Side-chain requirements for a minibinder against a Micrococcaceae tail assembly chaperone

The site on this tail assembly chaperone from Micrococcaceae poses a problem of mixed chemistry. Its largely helical surface sets methionine, isoleucine and phenylalanine side chains among glutamates, so a binder must cover nonpolar patches while accommodating the negative charges beside them. All structures and binding outcomes described here come from computation, and none has been measured.

Target sequence: MPVSKSRKGGRSTKKQYSFVKFEFEGFNDPFELPSFEQMPIGIIEAMEKGNISKIVGWLDSAGVDKSTLDDFRELSQEEVMPFTEAWGNGQPVGLGNSES

Starting binder, 93 residues: DEDESEDDEKLRVFFLLFFYGRRPDIIAGLDPDYLERLLERLYKYGDELLEYFSKKDVIRLIRVARFFIKSDYSRISRYGKKFLEKLLKRLEQ

Here is the predicted structure of the unmutated complex.
């Protein structure tokens, strides 16, 4: 009996991301996003080809809450560079807790 | 993309450079033709873009510039040297 292997593809479980927190001028609430360095290679590959639209889909799949995504979608062109800096220098979430 | 505005190109180049500074391990796998185009744009916009980086991030970009300098592709190496000069000048400010 021949053995046939086929791929399911995709992750076997949902990937867990480390989050960072930072405030940004013009928004009532701080942003909590996956750390910038965890951005999937596929998003970067799209950006290399001039397509930046896939970032929101990644943030949603990573578990960013809906209100934070709504705020992210409101960013203007001139806010992108300072926002990126704030994101990359955000404070890790959960490091201030001494839990088990 | 051929339809990308100059302002959109600056934002994309800034974002990519910010990412590579924090993940320099990825650079070795990038297409040399892409790297030449990226470096050409970086040279064009570089003084403006570097104002938006913190000095800590500028230091991270020195590693990126050193990687380009070591390239076997002479145009990439030449642009890498020019980029390093801009980075060092920015740190002096």
């Amino acid at each position: 009996m021949p053995v046939s292997k086929s791929r399911k593809g995709g992750r076997s479980t949902k990937k867990q991301y480390s989050f960072v927190k930072f405030e940004f001028e013009g928004f009532n609430d701080p942003f909590e996003l996956p750390s910038f360095e965890q951005m999937p290679i596929g998003i970067i590959e799209a950006m290399e080809k001039g397509n930046i639209s896939k970032i929101v889909g990644w943030l949603d799949s990573a578990g960013v809450d809906k209100s934070t995504l709504d705020d992210f979608r409101e960013l203007s062109q001139e806010e992108v560079m300072p926002f990126t800096e704030a994101w990359g220098n955000g404070q890790p979430v959960g490091l201030g807790n001494s839990e088990s | 993309d051929e339809d990308e505005s100059e302002d959109d190109e600056k934002l994309r180049v800034f974002f990519l450079l910010f990412f590579y500074g924090r993940r320099p391990d990825i650079i070795a796998g990038l297409d040399p033709d892409y790297l030449e185009r990226l470096l050409e744009r970086l040279y064009k916009y570089g003084d403006e873009l570097l104002e938006y980086f913190s000095k800590k991030d500028v230091i991270r970009l020195i590693r990126v510039a050193r990687f380009f300098i070591k390239s076997d592709y002479s145009r990439i190496s030449r642009y890498g040297k020019k980029f390093l000069e801009k980075l060092l000048k920015r740190l002096e400010q």

Each candidate is built from, and compared with, the best design so far, called the incumbent. Substitutions are always in the binder.

1. For the Tyr20→Gln + Arg22→Gln + Asp57→His candidate, we would expect much weaker binding than the incumbent's. In the starting binder's first helix, Tyr20 hydrogen-bonds to target Glu48, while Arg22 forms a salt bridge with target Glu37 and hydrogen-bonds to target Asn89 and the Gly88 backbone. Glutamine lacks arginine's reach and charge. Removing Asp57 from beside target Glu85 could ease repulsion, but the candidate has no reliable modelled placement.

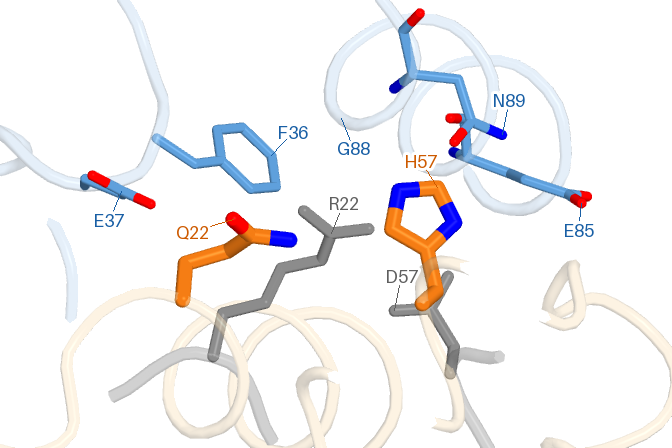
Arg22→Gln and Asp57→His near target Glu37, Glu85, Gly88 and Asn89, with old side chains gray, new ones orange and target residues blue. In every panel, a dashed line is a polar contact in that particular model; the text counts only contacts that most of the models share.

2. Binding under Phe14→Glu + Tyr52→Trp + Ser54→His is predicted to be severely impaired. Phe14 lies against target Met81 and Thr84, Tyr52 in the third helix covers target Met81 and Pro82, and the backbone of loop residue Ser54 bonds to target Glu85. No credible complex emerges. A carboxylate on this nonpolar patch is a plausible cause, though the three effects cannot be separated.

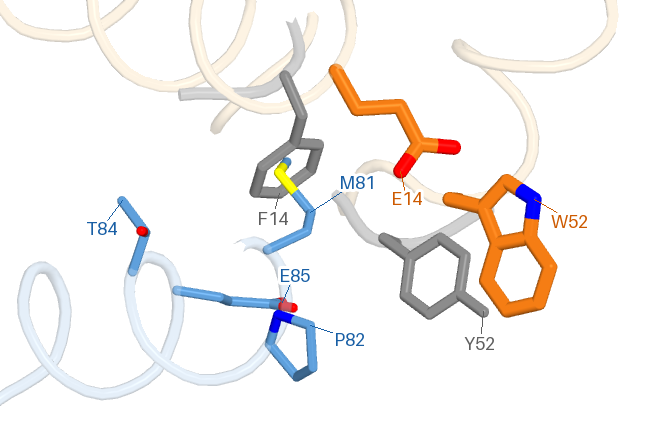
Phe14→Glu and Tyr52→Trp beside target Met81, Pro82, Thr84 and Glu85.

3. Phe19→Val + Arg22→Asn + Asp57→Ala probably brings a large loss in predicted affinity. Phe19 rests on target Phe36 and Ile44, which valine may be too small to span, and asparagine is a short, neutral replacement for Arg22. The binding geometry is uncertain, so these explanations remain conjectural.

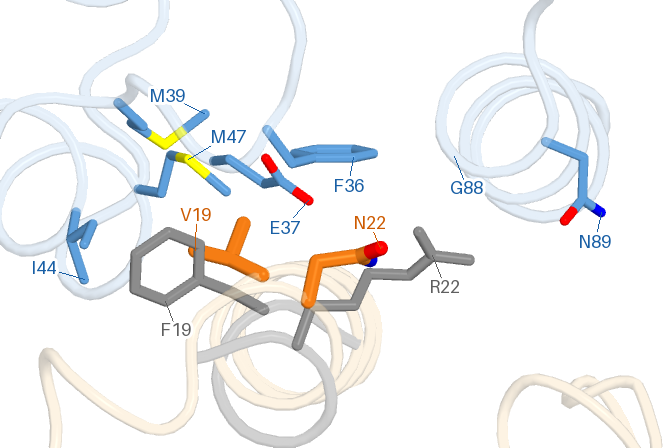
Phe19→Val and Arg22→Asn with target Phe36, Glu37, Ile44, Gly88 and Asn89.

4. Applied to the incumbent, Tyr52→Ile strongly disfavors modelled binding. Isoleucine keeps the contact with target Met81 but gives up Pro82. Elsewhere, binder Leu11 leaves target Gln77 and binder Phe19 gains target Met39. A flat ring may suit this position better than a branched chain, although the contact changes are modest for so large an effect.

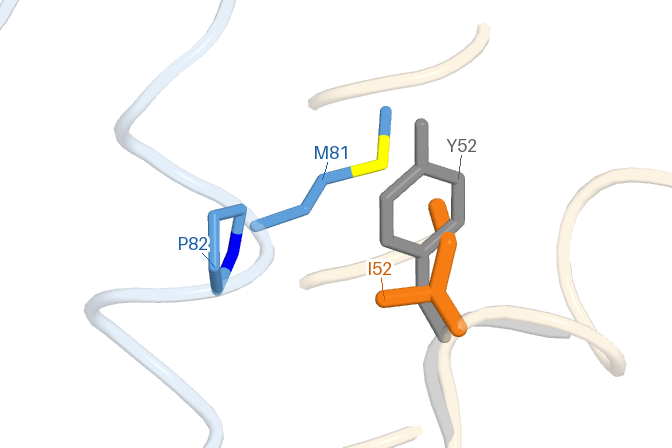
Tyr52→Ile next to target Met81 and Pro82.

5. For Leu16→Ile + Phe18→Leu + Ser54→Pro, we would expect binding far below the incumbent's. Leu16 touches target Met47 and Glu48, and Phe18 spreads across target Phe36, Thr84, Glu85 and Gly88. Leucine offers less surface than that ring, and proline lacks the backbone NH with which position 54 could bond to target Glu85. The candidate finds no dependable docking arrangement, and no single cause can be assigned.

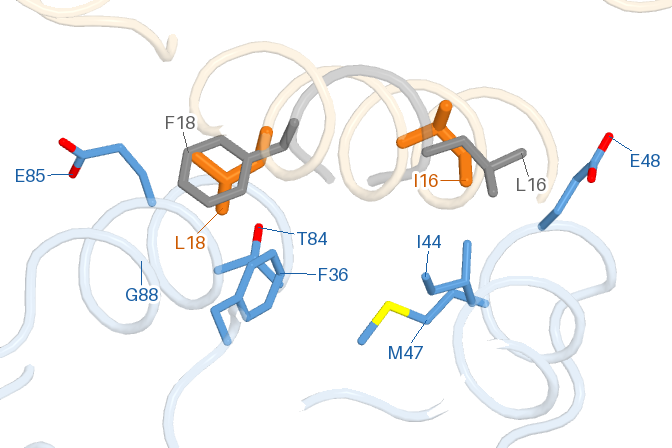
Phe18→Leu and Leu16→Ile among target Phe36, Met47, Glu48, Thr84 and Gly88.

6. Binding under Phe14→Tyr is predicted to improve, and this candidate becomes the incumbent. The ring still covers target Met81 and Thr84. Binder Arg12 gains a hydrogen bond to the backbone of target Met47, while binder Ser54 loses its bond to target Glu85. The position evidently accommodates a more polar ring, but the added hydroxyl has no clear partner to explain the gain.

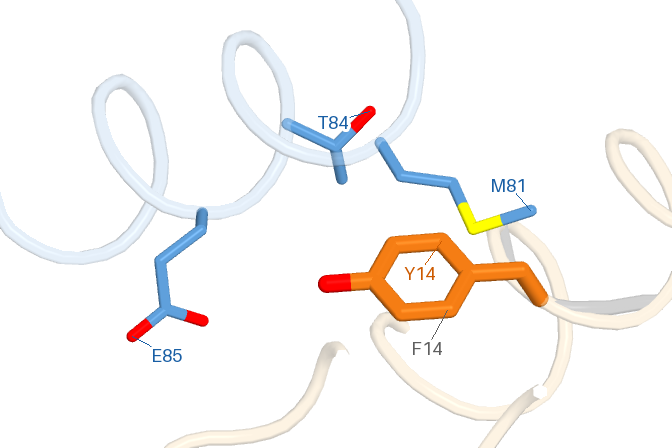
Phe14→Tyr against target Met81, Thr84 and Glu85.

7. Phe19→Tyr probably means a loss in predicted affinity. The ring keeps target Phe36 and Ile44 but loses a contact with Glu37. Binder Tyr14 gains a bond to the backbone of target Met81, and Arg12 loses its bond to target Met47. A hydroxyl may offer little in these largely nonpolar surroundings.

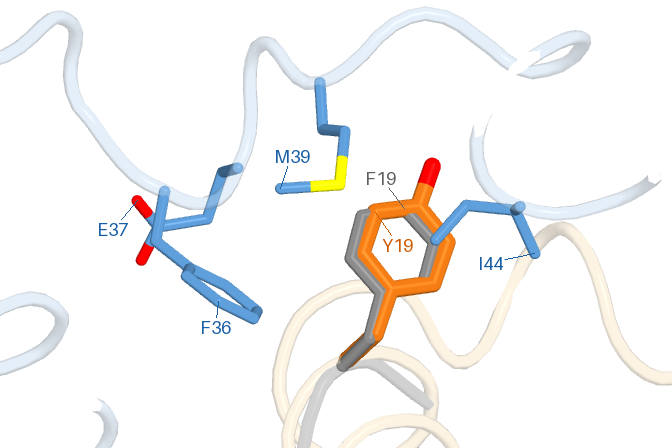
Phe19→Tyr with target Phe36, Glu37, Met39 and Ile44.

8. Applied to the incumbent, Tyr34→Phe disfavors computed binding. Either ring, projecting from the third helix, lies against target Glu48, and the only contact lost is the bond from binder Arg12 to target Met47. The local contacts do not explain the decline.

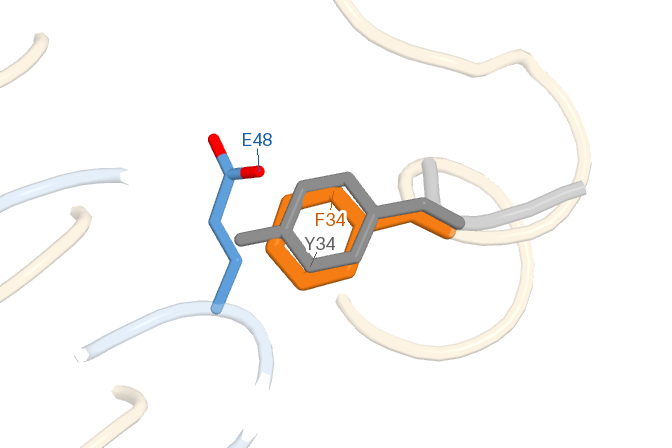
Tyr34→Phe beside target Glu48.

9. For Asp8→Glu, we would expect binding on par with the incumbent's, and the substitution is not retained. Both carboxylates hydrogen-bond to target Gln77 from the start of the first helix, so the extra methylene appears to matter little.

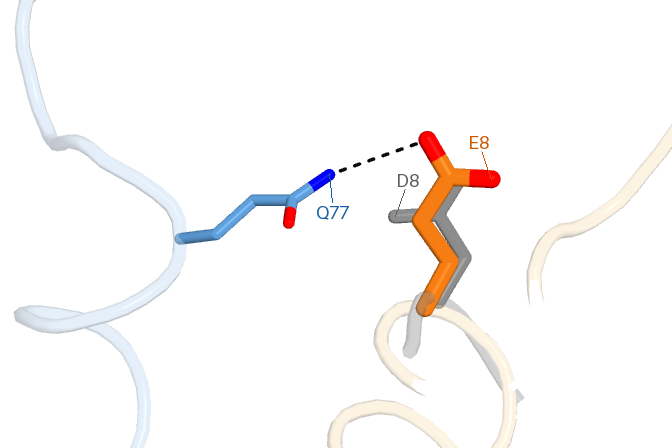
Asp8→Glu facing target Gln77.

10. Binding under Arg22→Met is predicted to be severely impaired. Methionine lies against target Phe36 and Glu37, but the salt bridge to Glu37 and the hydrogen bonds to target Gly88 and Asn89 disappear, as does the bond from binder Arg12 to target Met47. Since this substitution stands alone, it suggests that a long side chain is insufficient without arginine's charged, hydrogen-donating tip.

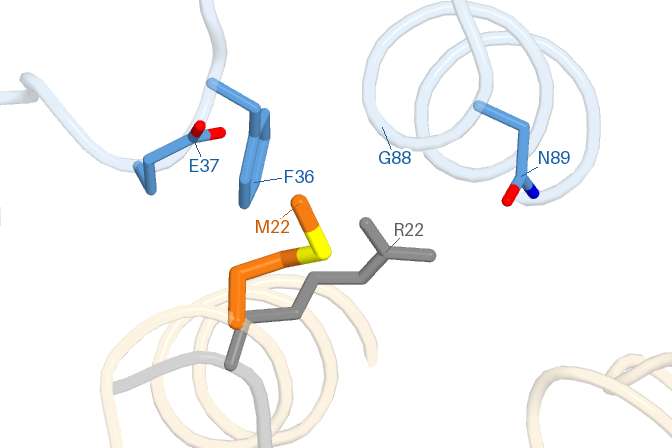
Arg22→Met among target Phe36, Glu37, Gly88 and Asn89.

11. Leu16→Met + Phe18→Leu + Arg23→Thr probably causes a steep fall in predicted affinity. Loop residue Arg23 bonds to the backbone of target Glu37, which threonine is unlikely to reach, and methionine adds flexibility beside target Met47 and Glu48. The complex cannot be modelled with confidence. Phe18→Leu recurs from candidate 5, which casts suspicion on it without isolating it.

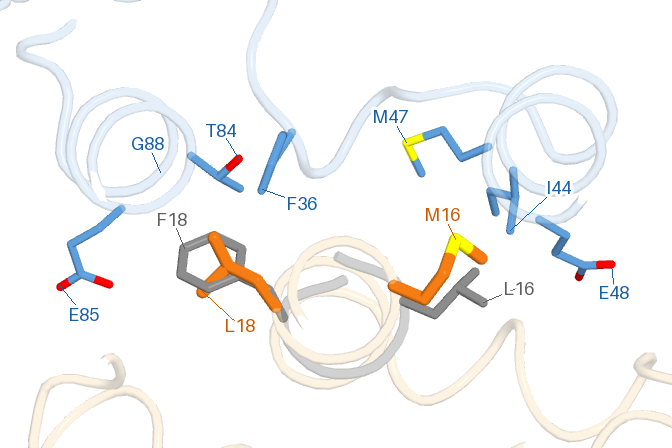
Phe18→Leu and Leu16→Met near target Phe36, Ile44, Met47, Glu48 and Thr84.

12. Applied to the incumbent, Arg12→Val + Phe19→Leu + Arg22→Glu heavily disfavors modelled binding. Valine cannot reproduce the hydrogen bonds from Arg12 to the backbone of target Met47 and Glu48, leucine removes the ring over target Phe36, and glutamate would face target Glu37 with like charge. Any of these could contribute to the lack of a well-defined complex.

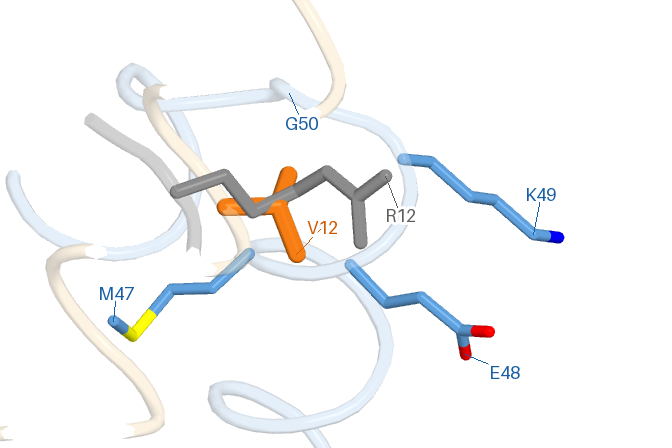
Arg12→Val alongside target Met47, Glu48, Lys49 and Gly50.

13. For Tyr34→Lys, we would expect weaker binding than the incumbent's. Although lysine is complementary in charge to target Glu45 and Glu48, it only grazes them, whereas the tyrosine rests against Glu48. Ring packing seems to be given up without a salt bridge in return.

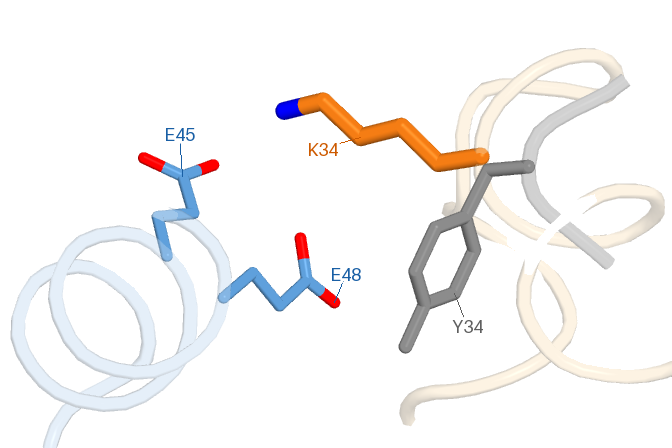
Tyr34→Lys near target Glu45 and Glu48.

14. Binding under Leu11→Asn + Leu30→Phe + Tyr52→His is predicted to improve, and all three are carried forward. Asn11 keeps target Val80, gives up Met81 and hydrogen-bonds to the backbone of target Gln77. In a loop, Leu30 scarcely reaches target Glu48, whereas Phe30 covers target Ile44, Glu45 and Glu48. His52 keeps a flat ring on target Met81. Binder Ser5 and Asp7 also engage target Gln77, and Tyr20 meets target Ile44. Credit cannot be divided among the substitutions, but the gain comes despite loss of the bond from Arg12 to target Met47.

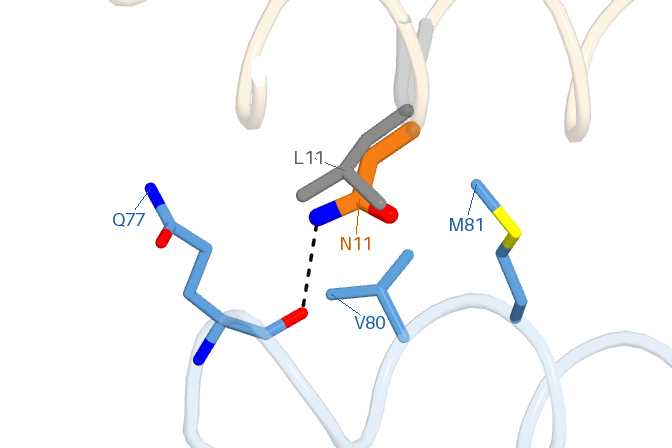
Leu11→Asn with target Gln77, Val80 and Met81.

15. Tyr14→Ile + Arg22→Tyr + His52→Tyr probably brings a large loss in predicted affinity. Position 52 merely regains its original residue, but position 14 loses its ring over target Met81 and Thr84, and position 22 loses the guanidinium that bonds to target Glu37, Gly88 and Asn89. No trustworthy placement results, consistent with the earlier cost of replacing Arg22.

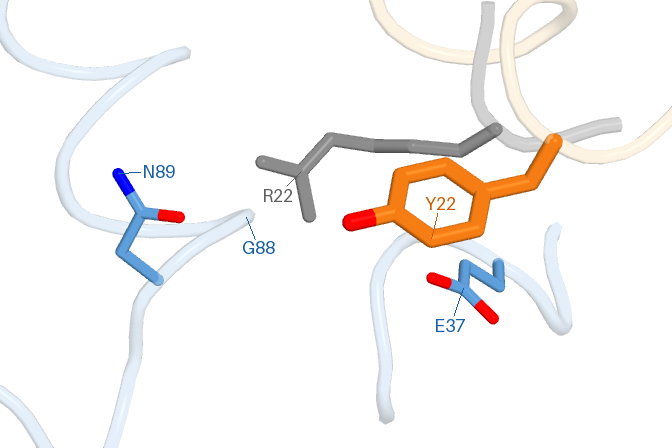
Arg22→Tyr, laid onto the earlier design's pose, near target Glu37, Gly88 and Asn89.

16. Applied to the present incumbent, Asp8→Glu is predicted to be binding-neutral and is not kept. Glu8 now rests against target Gln77 without hydrogen-bonding to it. Binder Asn11 adds a bond to that glutamine as Ser5 and Asp7 withdraw, and Arg12 recovers its bond to target Met47. These exchanges appear to balance.

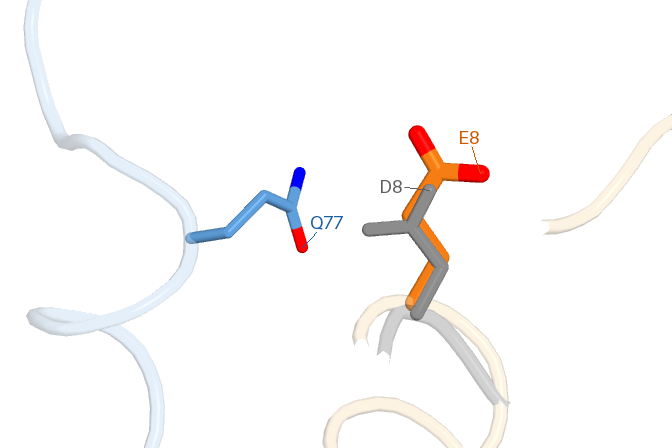
Asp8→Glu adjacent to target Gln77.

17. For Asp8→Glu + Tyr20→Phe + Tyr34→Phe, we would expect stronger binding than the incumbent's, and this candidate replaces it. The contacts of Glu8, Asn11 and Arg12 shift as in candidate 16. Phe20 forfeits the hydrogen bond to target Glu48 and only brushes target Ile44, while Phe34 settles on Glu48, which Tyr34 hardly reaches in the previous incumbent. Binder Phe30 takes over target Ile41 from Ile26. Because Asp8→Glu alone is neutral, the gain presumably involves one or both ring changes. Tyr34→Phe is unfavorable in candidate 8, so its effect may depend on neighbors such as Phe30.

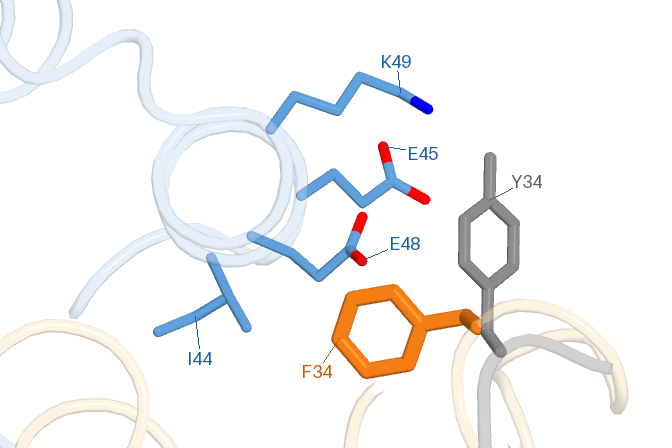
Tyr34→Phe with target Ile44, Glu45, Glu48 and Lys49.

18. Binding under Phe19→Tyr + Ile26→Met + Lys55→Arg is predicted to be preserved, and the incumbent stays. Tyr19 holds target Phe36 and Ile44 but loses Glu37 and Met39, and binder Arg22 no longer lies against target Gly88. In the second helix, Met26 makes firmer contact with target Ile41 than isoleucine does, possibly offsetting those losses. Neither residue at binder position 55 steadily engages the target.

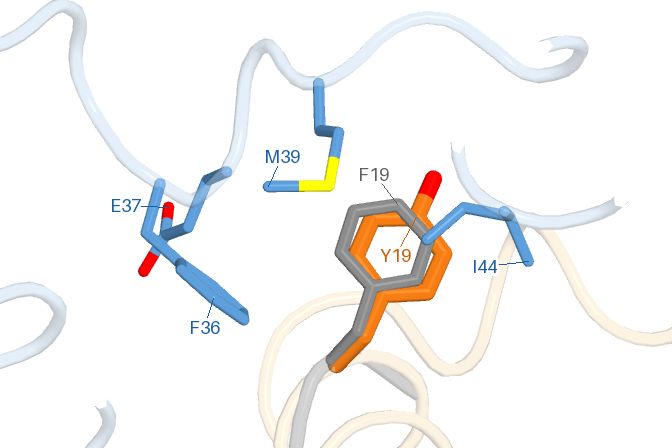
Phe19→Tyr among target Phe36, Glu37, Met39 and Ile44.

19. Glu8→Asp + Phe18→Glu + Arg22→Leu probably means a large loss in predicted affinity. The two acids have proved interchangeable at position 8, so the other substitutions are likelier causes. Glutamate replaces a broadly packed ring with a negative charge near target Glu85, and leucine cannot bond to target Gly88 or Asn89. The candidate has no convincing bound arrangement.

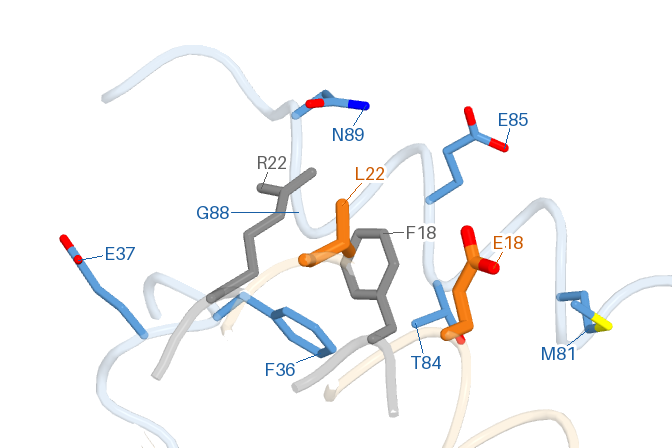
Arg22→Leu and Phe18→Glu near target Phe36, Glu37, Glu85, Gly88 and Asn89.

The best design overall is candidate 17, which has a confidently modelled interface and is predicted to bind far better than the starting binder. It carries Asp8→Glu + Leu11→Asn + Phe14→Tyr + Tyr20→Phe + Leu30→Phe + Tyr34→Phe + Tyr52→His.

Final binder: DEDESEDEEKNRVYFLLFFFGRRPDIIAGFDPDFLERLLERLYKYGDELLEHFSKKDVIRLIRVARFFIKSDYSRISRYGKKFLEKLLKRLEQ

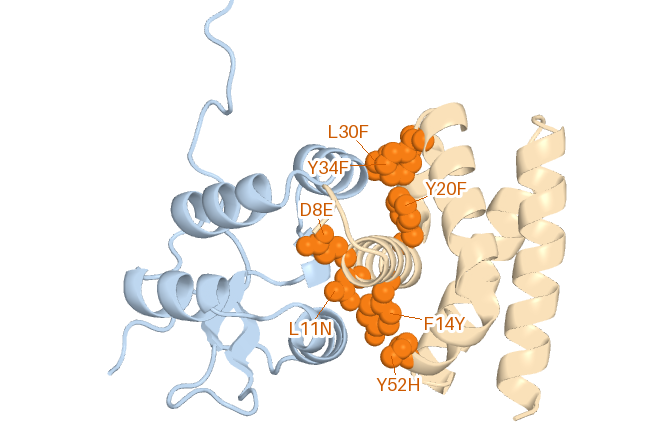
The final complex, with the target pale blue, the binder pale orange and side chains that differ from the start as orange spheres.

The predictions favor a binder whose first helix presents an aromatic face: Tyr14 on target Met81 and Thr84, and Phe15, Phe18 and Phe19 around target Phe36, although Phe15 is never varied. Arg22 has the strongest support among the polar residues, hydrogen-bonding to target Gly88 and Asn89 beside Glu37, and every candidate lacking it fares far worse. Arg12 and Arg23 add bonds to the target backbone. At the margins, the favored combination has Asn11 and either acid at position 8 by target Gln77, Phe30 over target Ile41 and Ile44, a ring at 34 against target Glu48, and a flat ring at 52 on target Met81. The predictions argue against replacing Arg22, against isoleucine at 52 or lysine at 34 and, less firmly because those substitutions come only in groups, against smaller or acidic side chains in the aromatic face.